Biochemist: The target is a DUF4178 domain-containing protein from Peptoniphilus, and the binder is a nanobody.

Target sequence: MTNFTRKKAPDQRFSLHDARIIAMERRGDDLFLKTDYGYADIEKNDGVNGDLLITGVSFDDSYVYMIDFGRVENIGRFSGEKMTLEDFLPRFEESAAIEIYSEYDGFRSYYVNGFYWLGEEVKEMTMDFYFTGSVEYVVYE

Starting nanobody: DVQLQASGGGSVQAGGSLRLSCVASQNVSNFYLIGWYRQVPGSQRERVALITRRGISYAGSVEGRFTISRDNAKNSIYLQMNNLKPEDSAVYYCRALGPGDYWGQGTQVTVSS

A model of the two together, with the target as the first chain:
């Protein structure tokens, strides 16, 4: 097991595109995101088994957006639900998974965009992690 | 910038079929999500059929009757709608979500009993 710190730079070694998050676990002030089958290792041009660890997370100042296109009279506008990460964690269904398609970095923030799948139902999702530590790719082997 | 042009709507008797088409101005294979939504005036817009890299999702009300597909060579997204019901009457919108979020202008489907 080797940890690789995510840099705020364009030349990342690892990428979560097409990764599938199947669990999120609070570990003190840290958040562990378990993948089903890891993510991309850009240097090897292949997949790698691994998970993600975000250290020093503010669970009250991190947010999850569930984007809903319900009642909309004007095309192209979003509607949805915003919740704190603290409120979201108990709502993450055991049978659900998050299909990731992009990652972004901000000032002390890490953003992950994906699709929240529960059975055959899907919702768009953005996770906004505010943290004081690091984002770690936890690579196995 | 991506433009989406929806077509294929019209009027049909219940039990009939229609095929909707959506032509994109560029390659649709690179999008994170493509698909169809529908809306009746005064009601919530609803998901009809979506393709992501994980798979295909259908609304329960259309499962078994509607089939989404794509043709990357023609930059096109299709919705085959069989056994149409009056409840399927709506404006149908295609969508492509990538780095940007793009919607077609809509095509009206009217199903008479």
């Amino acid at each position: 097991m080797t940890n690789f710190t995510r840099k705020k730079a364009p030349d990342q070694r690892f990428s979560l595109h097409d990764a599938r998050i199947i669990a999120m676990e609070r570990r003190g002030d840290d958040l562990f995101l378990k993948t089903d089958y890891g993510y991309a290792d850009i240097e090897k041009n292949d997949g790698v088994n691994g998970d993600l660890l975000i250290t020093g997370v503010s669970f009250d100042d991190s947010y999850v957006y569930m984007i809903d296109f319900g009642r909309v009279e004007n095309i192209g506008r979003f509607s949805g639900e915003k919740m704190t990460l603290e409120d979201f964690l108990p709502r993450f269904e055991e049978s659900a998974a998050i299909e990731i398609y992009s990652e972004y970095d901000g000032f002390r923030s890490y953003y992950v965009n994906g699709f929240y799948w529960l059975g055959e139902e899907v919702k768009e999702m953005t996770m906004d992690f505010y943290f004081t530590g690091s984002v770690e790719y936890v690579v196995y082997e | 910038d991506v433009q989406l042009q929806a077509s294929g709507g019209g009027s049909v008797q219940a039990g009939g079929s229609l095929r909707l088409s959506c032509v994109a101005s560029q390659n649709v294979s690179n999008f994170y999500l493509i698909g169809w939504y529908r809306q009746v005036p005064g009601s919530q817009r609803e998901r009809v059929a979506l393709i992501t890299r994980r798979g295909i999702s259908y609304a329960g009300s259309v499962e078994g009757r509607f089939t989404i597909s794509r043709d990357n060579a023609k930059n096109s997204i299709y919705l085959q709608m069989n056994n149409l019901k009056p409840e399927d009457s709506a404006v149908y919108y295609c969508r492509a979500l990538g780095p940007g979020d793009y919607w077609g202008q809509g095509t009206q489907v009217t199903v008479s009993s």

What is the site like?

Structural biologist: It is mostly strands, with target aromatics Y101, F115 and W117 among the acidic D18, E99, E121 and E124. All structures and binding outcomes here are predictions, with no measured affinities behind them.

The nanobody, numbered sequentially rather than by an antibody scheme, covers the aromatics with side chains from all three CDR loops. CDR2 also hydrogen-bonds to target E99, while the framework rests against target F69 and forms a salt bridge with target E121.

Biochemist: Our baseline is the best nanobody so far, initially this one. What do R53H, R54Q and P99E do to it?

Structural biologist: Predicted affinity decreases sharply. In the baseline's CDR2, R53 forms a salt bridge with target D18, and both arginines hydrogen-bond through their backbones to target E99. Binder P99 has no lasting contact. The variant cannot be placed reliably, so its contacts are unknown and no single mutation can be blamed.

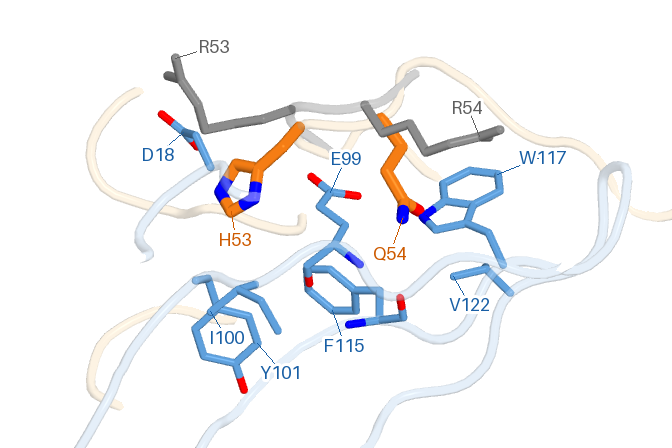
R53H and R54Q overlaid on the baseline pose near target D18, E99 and W117, with old side chains gray, new ones orange and target residues blue. In every panel, a dashed line is a polar contact in that particular model; the text goes by what most predictions agree on, which may be fewer bonds.

Biochemist: What about L50A, R53A and D101Q?

Structural biologist: Predicted affinity is much lower, with no dependable pose. Binder L50 only grazes target V122, and binder D101 makes no steady contact. Alanine cannot keep R53's salt bridge to target D18, which is a plausible cost, though not an isolated one.

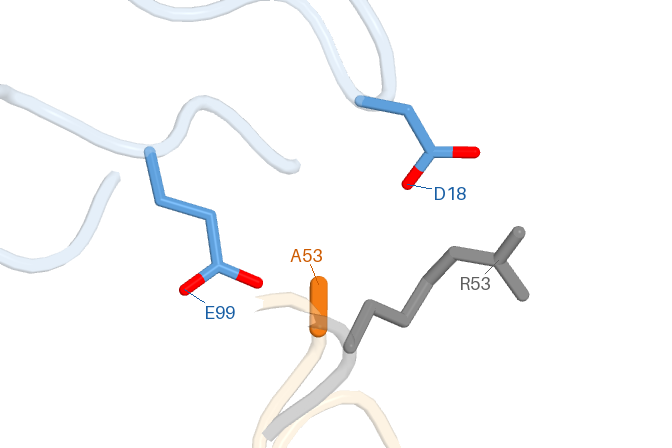
R53A on the baseline pose, beside target D18 and E99.

Biochemist: And T52D, S57G and L97F?

Structural biologist: Predicted affinity decreases greatly, and the docking is uncertain. Binder T52 hydrogen-bonds to target E99, which aspartate might repel. Glycine removes the S57 side chain lying against target W117 and V122, and phenylalanine may crowd L97's place on target Y101 and F115.

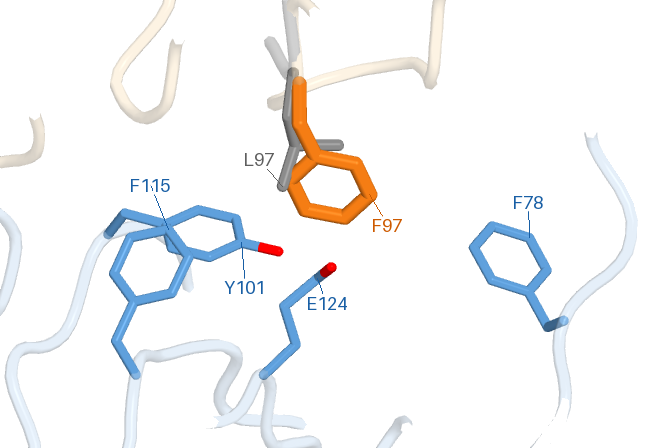
L97F on the baseline pose, near target Y101, F115 and E124.

Biochemist: How does V28I with R54Q fare?

Structural biologist: Its predicted affinity is far lower. Binder V28 has no stable contact, while R54 lies against target E99 and W117, close to the like charge of target R20. Glutamine should ease that repulsion but may sacrifice packing; without a reliable pose, that remains a guess.

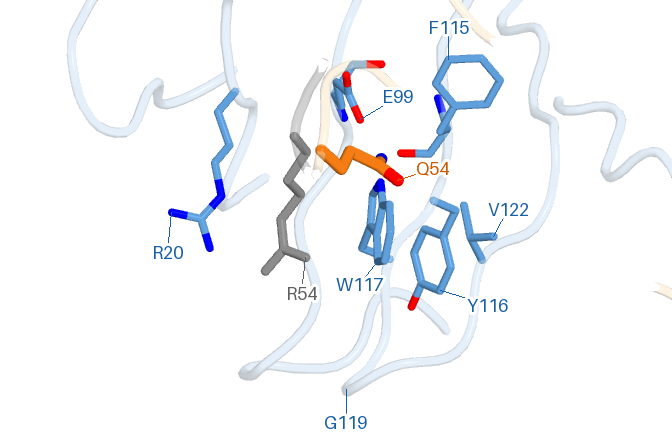
R54Q on the baseline pose, among target R20, E99 and W117.

Biochemist: What happens with Y32W and L33F in CDR1?

Structural biologist: There is a large decrease in predicted affinity. Binder Y32 sits on target Y101 and F115, and binder L33 also meets F115. No clear binding mode emerges, perhaps because the larger side chains overfill this patch.

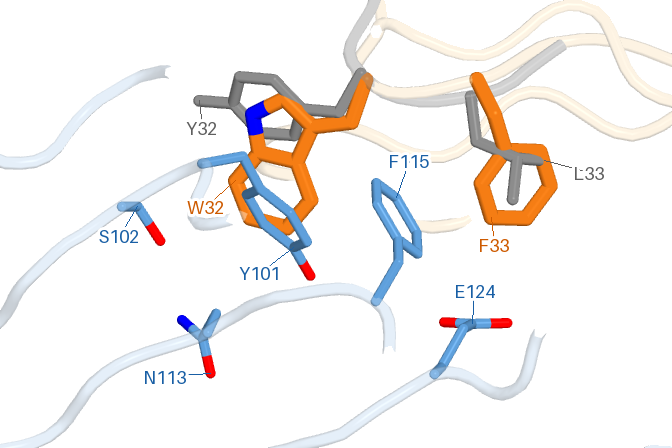
Y32W and L33F on the baseline pose, by target Y101 and F115.

Biochemist: And R53H with P99E?

Structural biologist: Predicted affinity increases, and this variant becomes the baseline. Binder H53 replaces the salt bridge to target D18 with a hydrogen bond, keeping the packing there and the backbone bond to target E99. A compact polar partner seems to suit that aspartate. The binder's new E99 makes no steady contact, but the two mutations' effects cannot be separated. The first variant differs only by R54Q, so that mutation is harmful in this background.

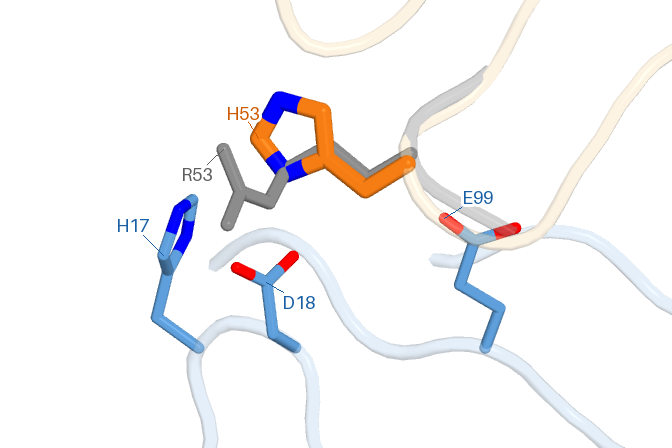
R53H with target H17, D18 and E99.

Biochemist: From there, what do Y32F and L50Y give?

Structural biologist: Much lower predicted affinity, and no trustworthy placement. Binder Y32, which in this baseline touches target H17 as well as Y101 and F115, loses its hydroxyl. Binder position 50 gains a bulky ring near target V122. Either could disturb the fit.

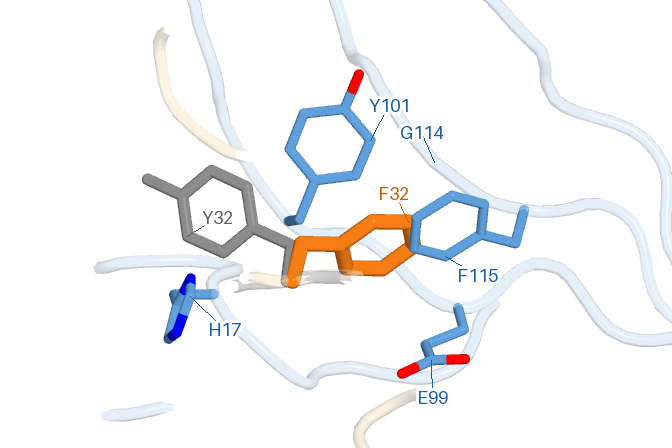
Y32F on the baseline pose, near target H17, Y101 and F115.

Biochemist: How about T52E, H53L and R54W?

Structural biologist: Predicted affinity decreases steeply. The new contacts are unresolved, but glutamate would bring negative charge toward target E99, leucine cannot make histidine's hydrogen bond to target D18, and tryptophan may be too bulky beside target W117.

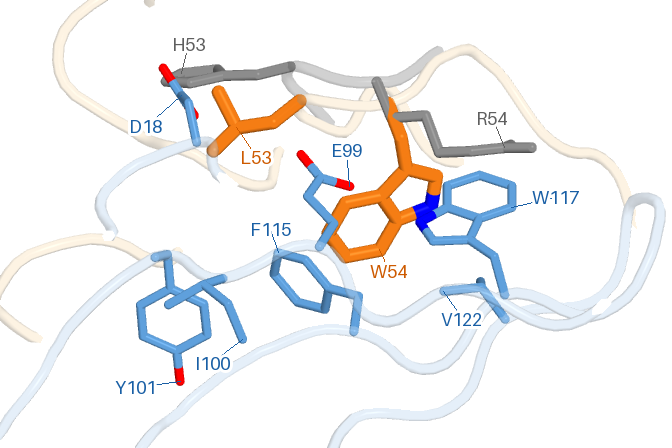
H53L and R54W on the baseline pose, near target D18, E99 and W117.

Biochemist: And T52Y with R54K?

Structural biologist: Predicted affinity is far lower, with no convincing pose. Binder T52 fits against target F115 and W117 while bonding to target E99, an arrangement tyrosine is probably too long to copy. Lysine, meanwhile, keeps the positive charge that sits near target R20 in the baseline.

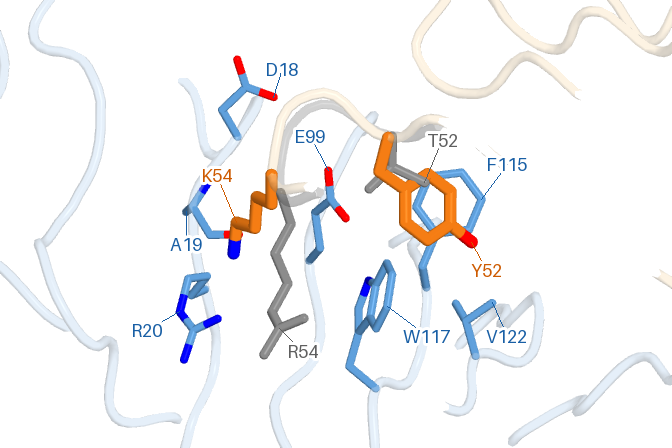
T52Y and R54K on the baseline pose, with target R20, E99, F115 and W117.

Biochemist: What comes of T52S and R95G?

Structural biologist: A large decrease in predicted affinity, and an uncertain complex. Serine retains a hydroxyl but lacks threonine's methyl for packing against the target aromatics. Glycine removes the CDR3 salt bridge from R95 to target E124 and may loosen the loop.

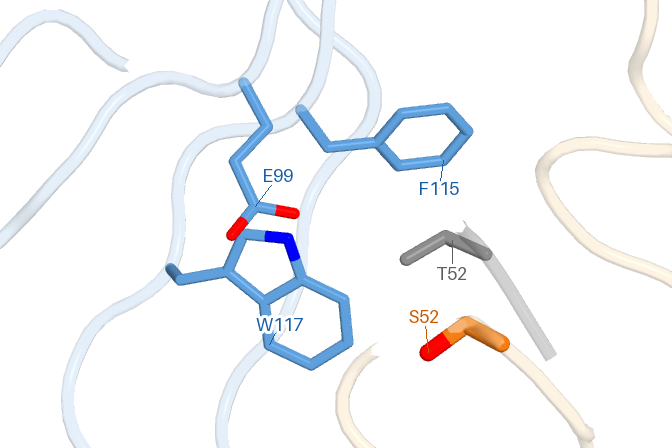
T52S with target E99, F115 and W117.

Biochemist: What about Y32I and R54S?

Structural biologist: This variant's predicted affinity is much lower. It gives up the ring that meets target H17, Y101 and F115, along with the long side chain against target E99 and W117. Lost packing is a reasonable inference, though no reliable pose confirms it.

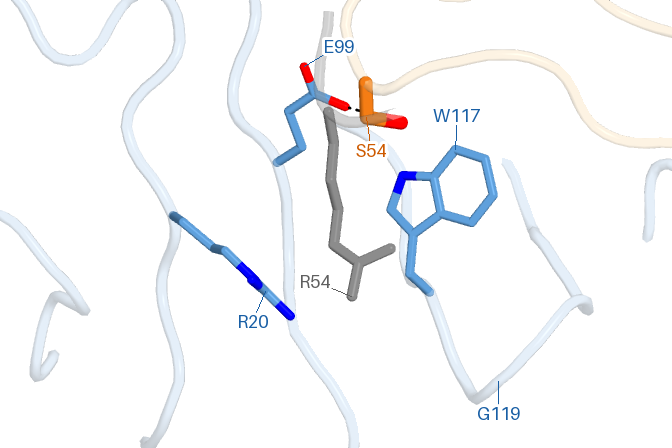
R54S with target R20, E99 and W117.

Biochemist: And L50I, S57D and R95T together?

Structural biologist: Predicted affinity decreases sharply, leaving the placement unclear. Binder S57 hydrogen-bonds to the backbone of target E120, so aspartate would enter an acidic neighborhood. Threonine cannot replace R95's salt bridge to target E124, and isoleucine reshapes a side chain that only brushes target V122.

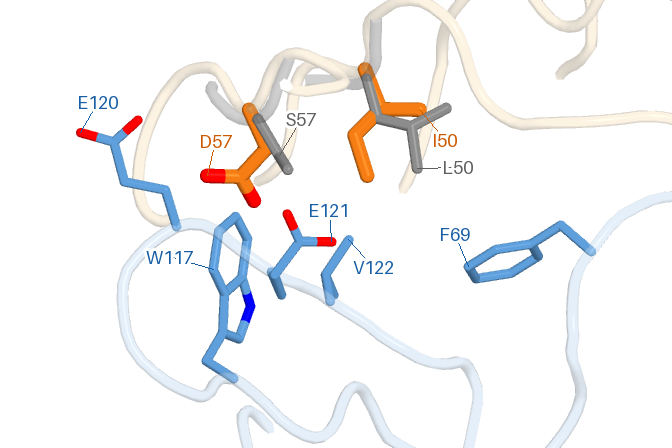
S57D and L50I on the baseline pose, near target W117, E120, E121 and V122.

Biochemist: What do I34L and R54Q do?

Structural biologist: Predicted affinity is higher, and both join the baseline. Binder Q54 gives up packing on target W117 but keeps its contacts with target E99. It gains hydrogen bonds to target Y37 and the backbone of target D18, and no longer presents a positive charge to target R20.

Yet this sequence differs from the very first variant only by I34L, so glutamine's success appears to depend on that CDR1 mutation. Neither isoleucine nor leucine there steadily touches the target. An effect on loop support is possible, but the contacts don't explain it.

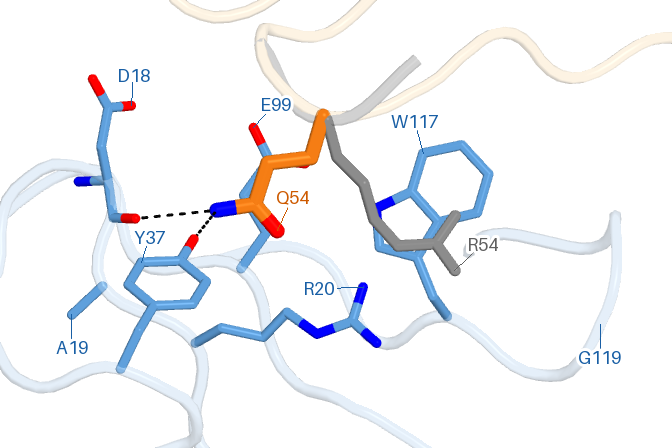
R54Q with target D18, R20, Y37 and E99.

Biochemist: How do S57Y and Y58R compare with that?

Structural biologist: Predicted affinity is far lower, without a settled pose. Tyrosine may not fit where the small S57 nestles against target W117 and V122 and bonds to the backbone of target E120. Binder Y58 has no persistent contact, although replacing it could affect CDR2's shape.

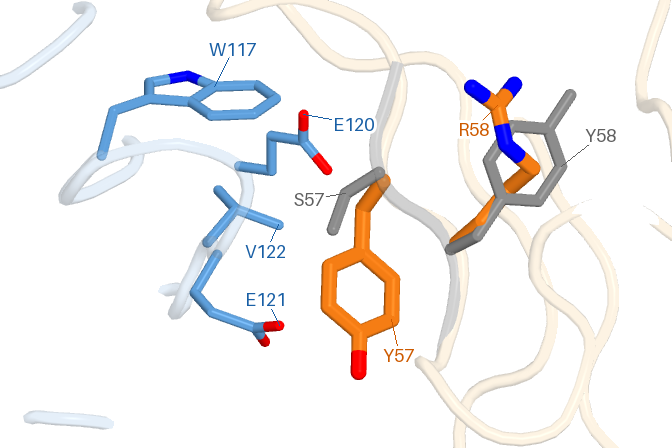
S57Y and Y58R on the baseline pose, by target W117, E120 and V122.

Biochemist: And L33F, I56K and L97Q?

Structural biologist: Predicted affinity decreases greatly, and the new contacts cannot be assigned. Both binder leucines lie on the patch formed by target Y101 and F115, where extra bulk or a polar amide may fit poorly. Binder I56 only skims target W117, so lysine's role is unclear.

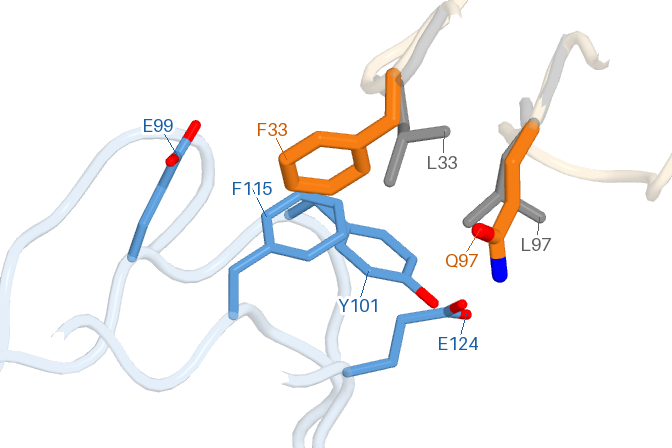
L33F and L97Q on the baseline pose, near target Y101 and F115.

Biochemist: What about H53K with R95I?

Structural biologist: Predicted affinity is much lower, with no dependable docking. Lysine could in principle pair with target D18, but may not reproduce histidine's geometry. Isoleucine removes the charge that pairs with target E124.

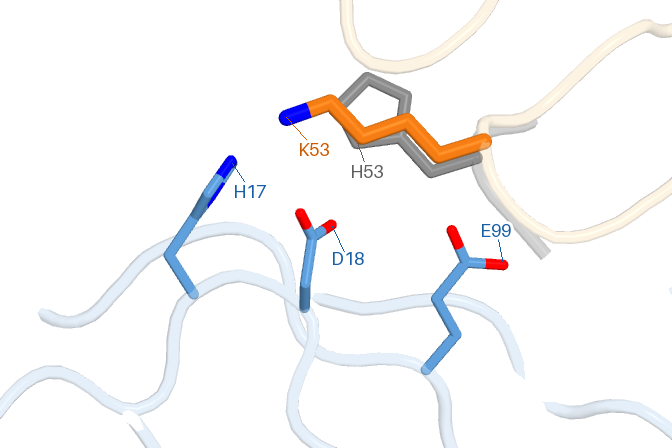
H53K on the baseline pose, beside target H17, D18 and E99.

Biochemist: What happens with V28I, S29D and G98A?

Structural biologist: Predicted affinity increases, and all three carry into the baseline. Positions 28 and 29 in CDR1 and 98 in CDR3 have no steady target contact before or after, so contacts don't account for the gain. The loops may be better held in shape, but no one mutation can take the credit.

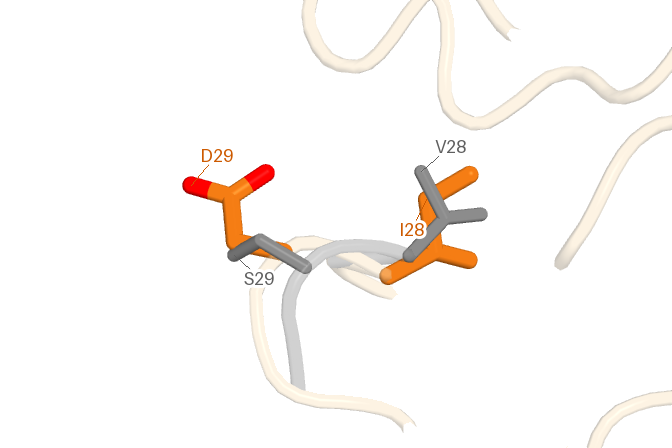
V28I and S29D, with no target residue close enough to be drawn.

Biochemist: And Y32F, R95K and L97Y?

Structural biologist: Predicted affinity decreases steeply, and no pose is reliable. Phenylalanine drops the hydroxyl from the ring against target H17, Y101 and F115. Lysine keeps R95's charge but may reach target E124 less well, and tyrosine may crowd L97's spot on target Y101.

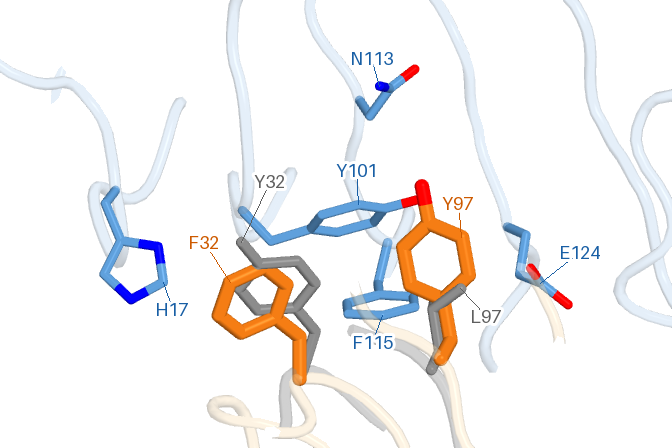
Y32F and L97Y on the baseline pose, near target H17, Y101, F115 and E124.

Biochemist: Which design is best overall?

Structural biologist: The one carrying V28I, S29D, I34L, R53H, R54Q, G98A and P99E. Its predicted affinity is far higher than the starting nanobody's, and its interface is modelled with confidence.

Final nanobody: DVQLQASGGGSVQAGGSLRLSCVASQNIDNFYLLGWYRQVPGSQRERVALITHQGISYAGSVEGRFTISRDNAKNSIYLQMNNLKPEDSAVYYCRALAEGDYWGQGTQVTVSS

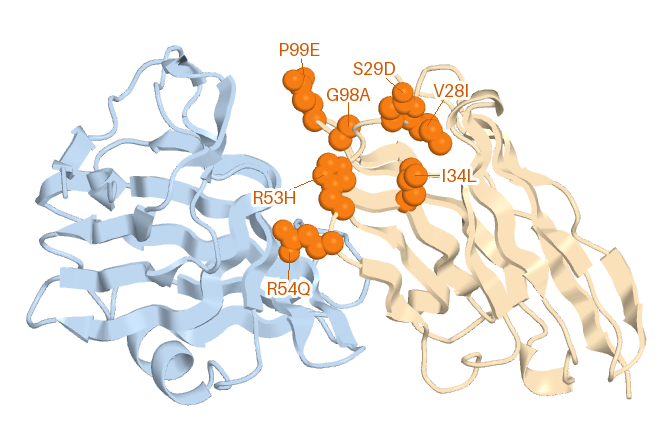
The whole final complex, with the target pale blue, the binder pale orange and side chains that differ from the start as orange spheres.

Biochemist: So what does this target want from a binder?

Structural biologist: The predictions favor a CDR2 rich in hydrogen bonds. Binder T52 and the backbones of H53 and Q54 engage target E99, and H53 also bonds to target D18. In the final model, binder Q54 reaches target R20, Y37 and the D18 backbone, but glutamine is favored only in designs that also have binder L34. A small, polar S57 fits against target W117 and V122.

Around that, they favor keeping binder Y32, L33 and L97 as aromatic and aliphatic cover for target Y101 and F115, with binder R95 and R47 pairing with target E124 and E121, respectively. Framework Y37 and Q44 rest on target F69, and framework W103 on target R71, though no variant tests the framework contacts.

They disfavor variants that add bulk at binder positions 32, 33, 52, 57 or 97, put acids at 52 or 57, or replace R95. Those mutations all come with others, so each is a caution rather than a proven rule.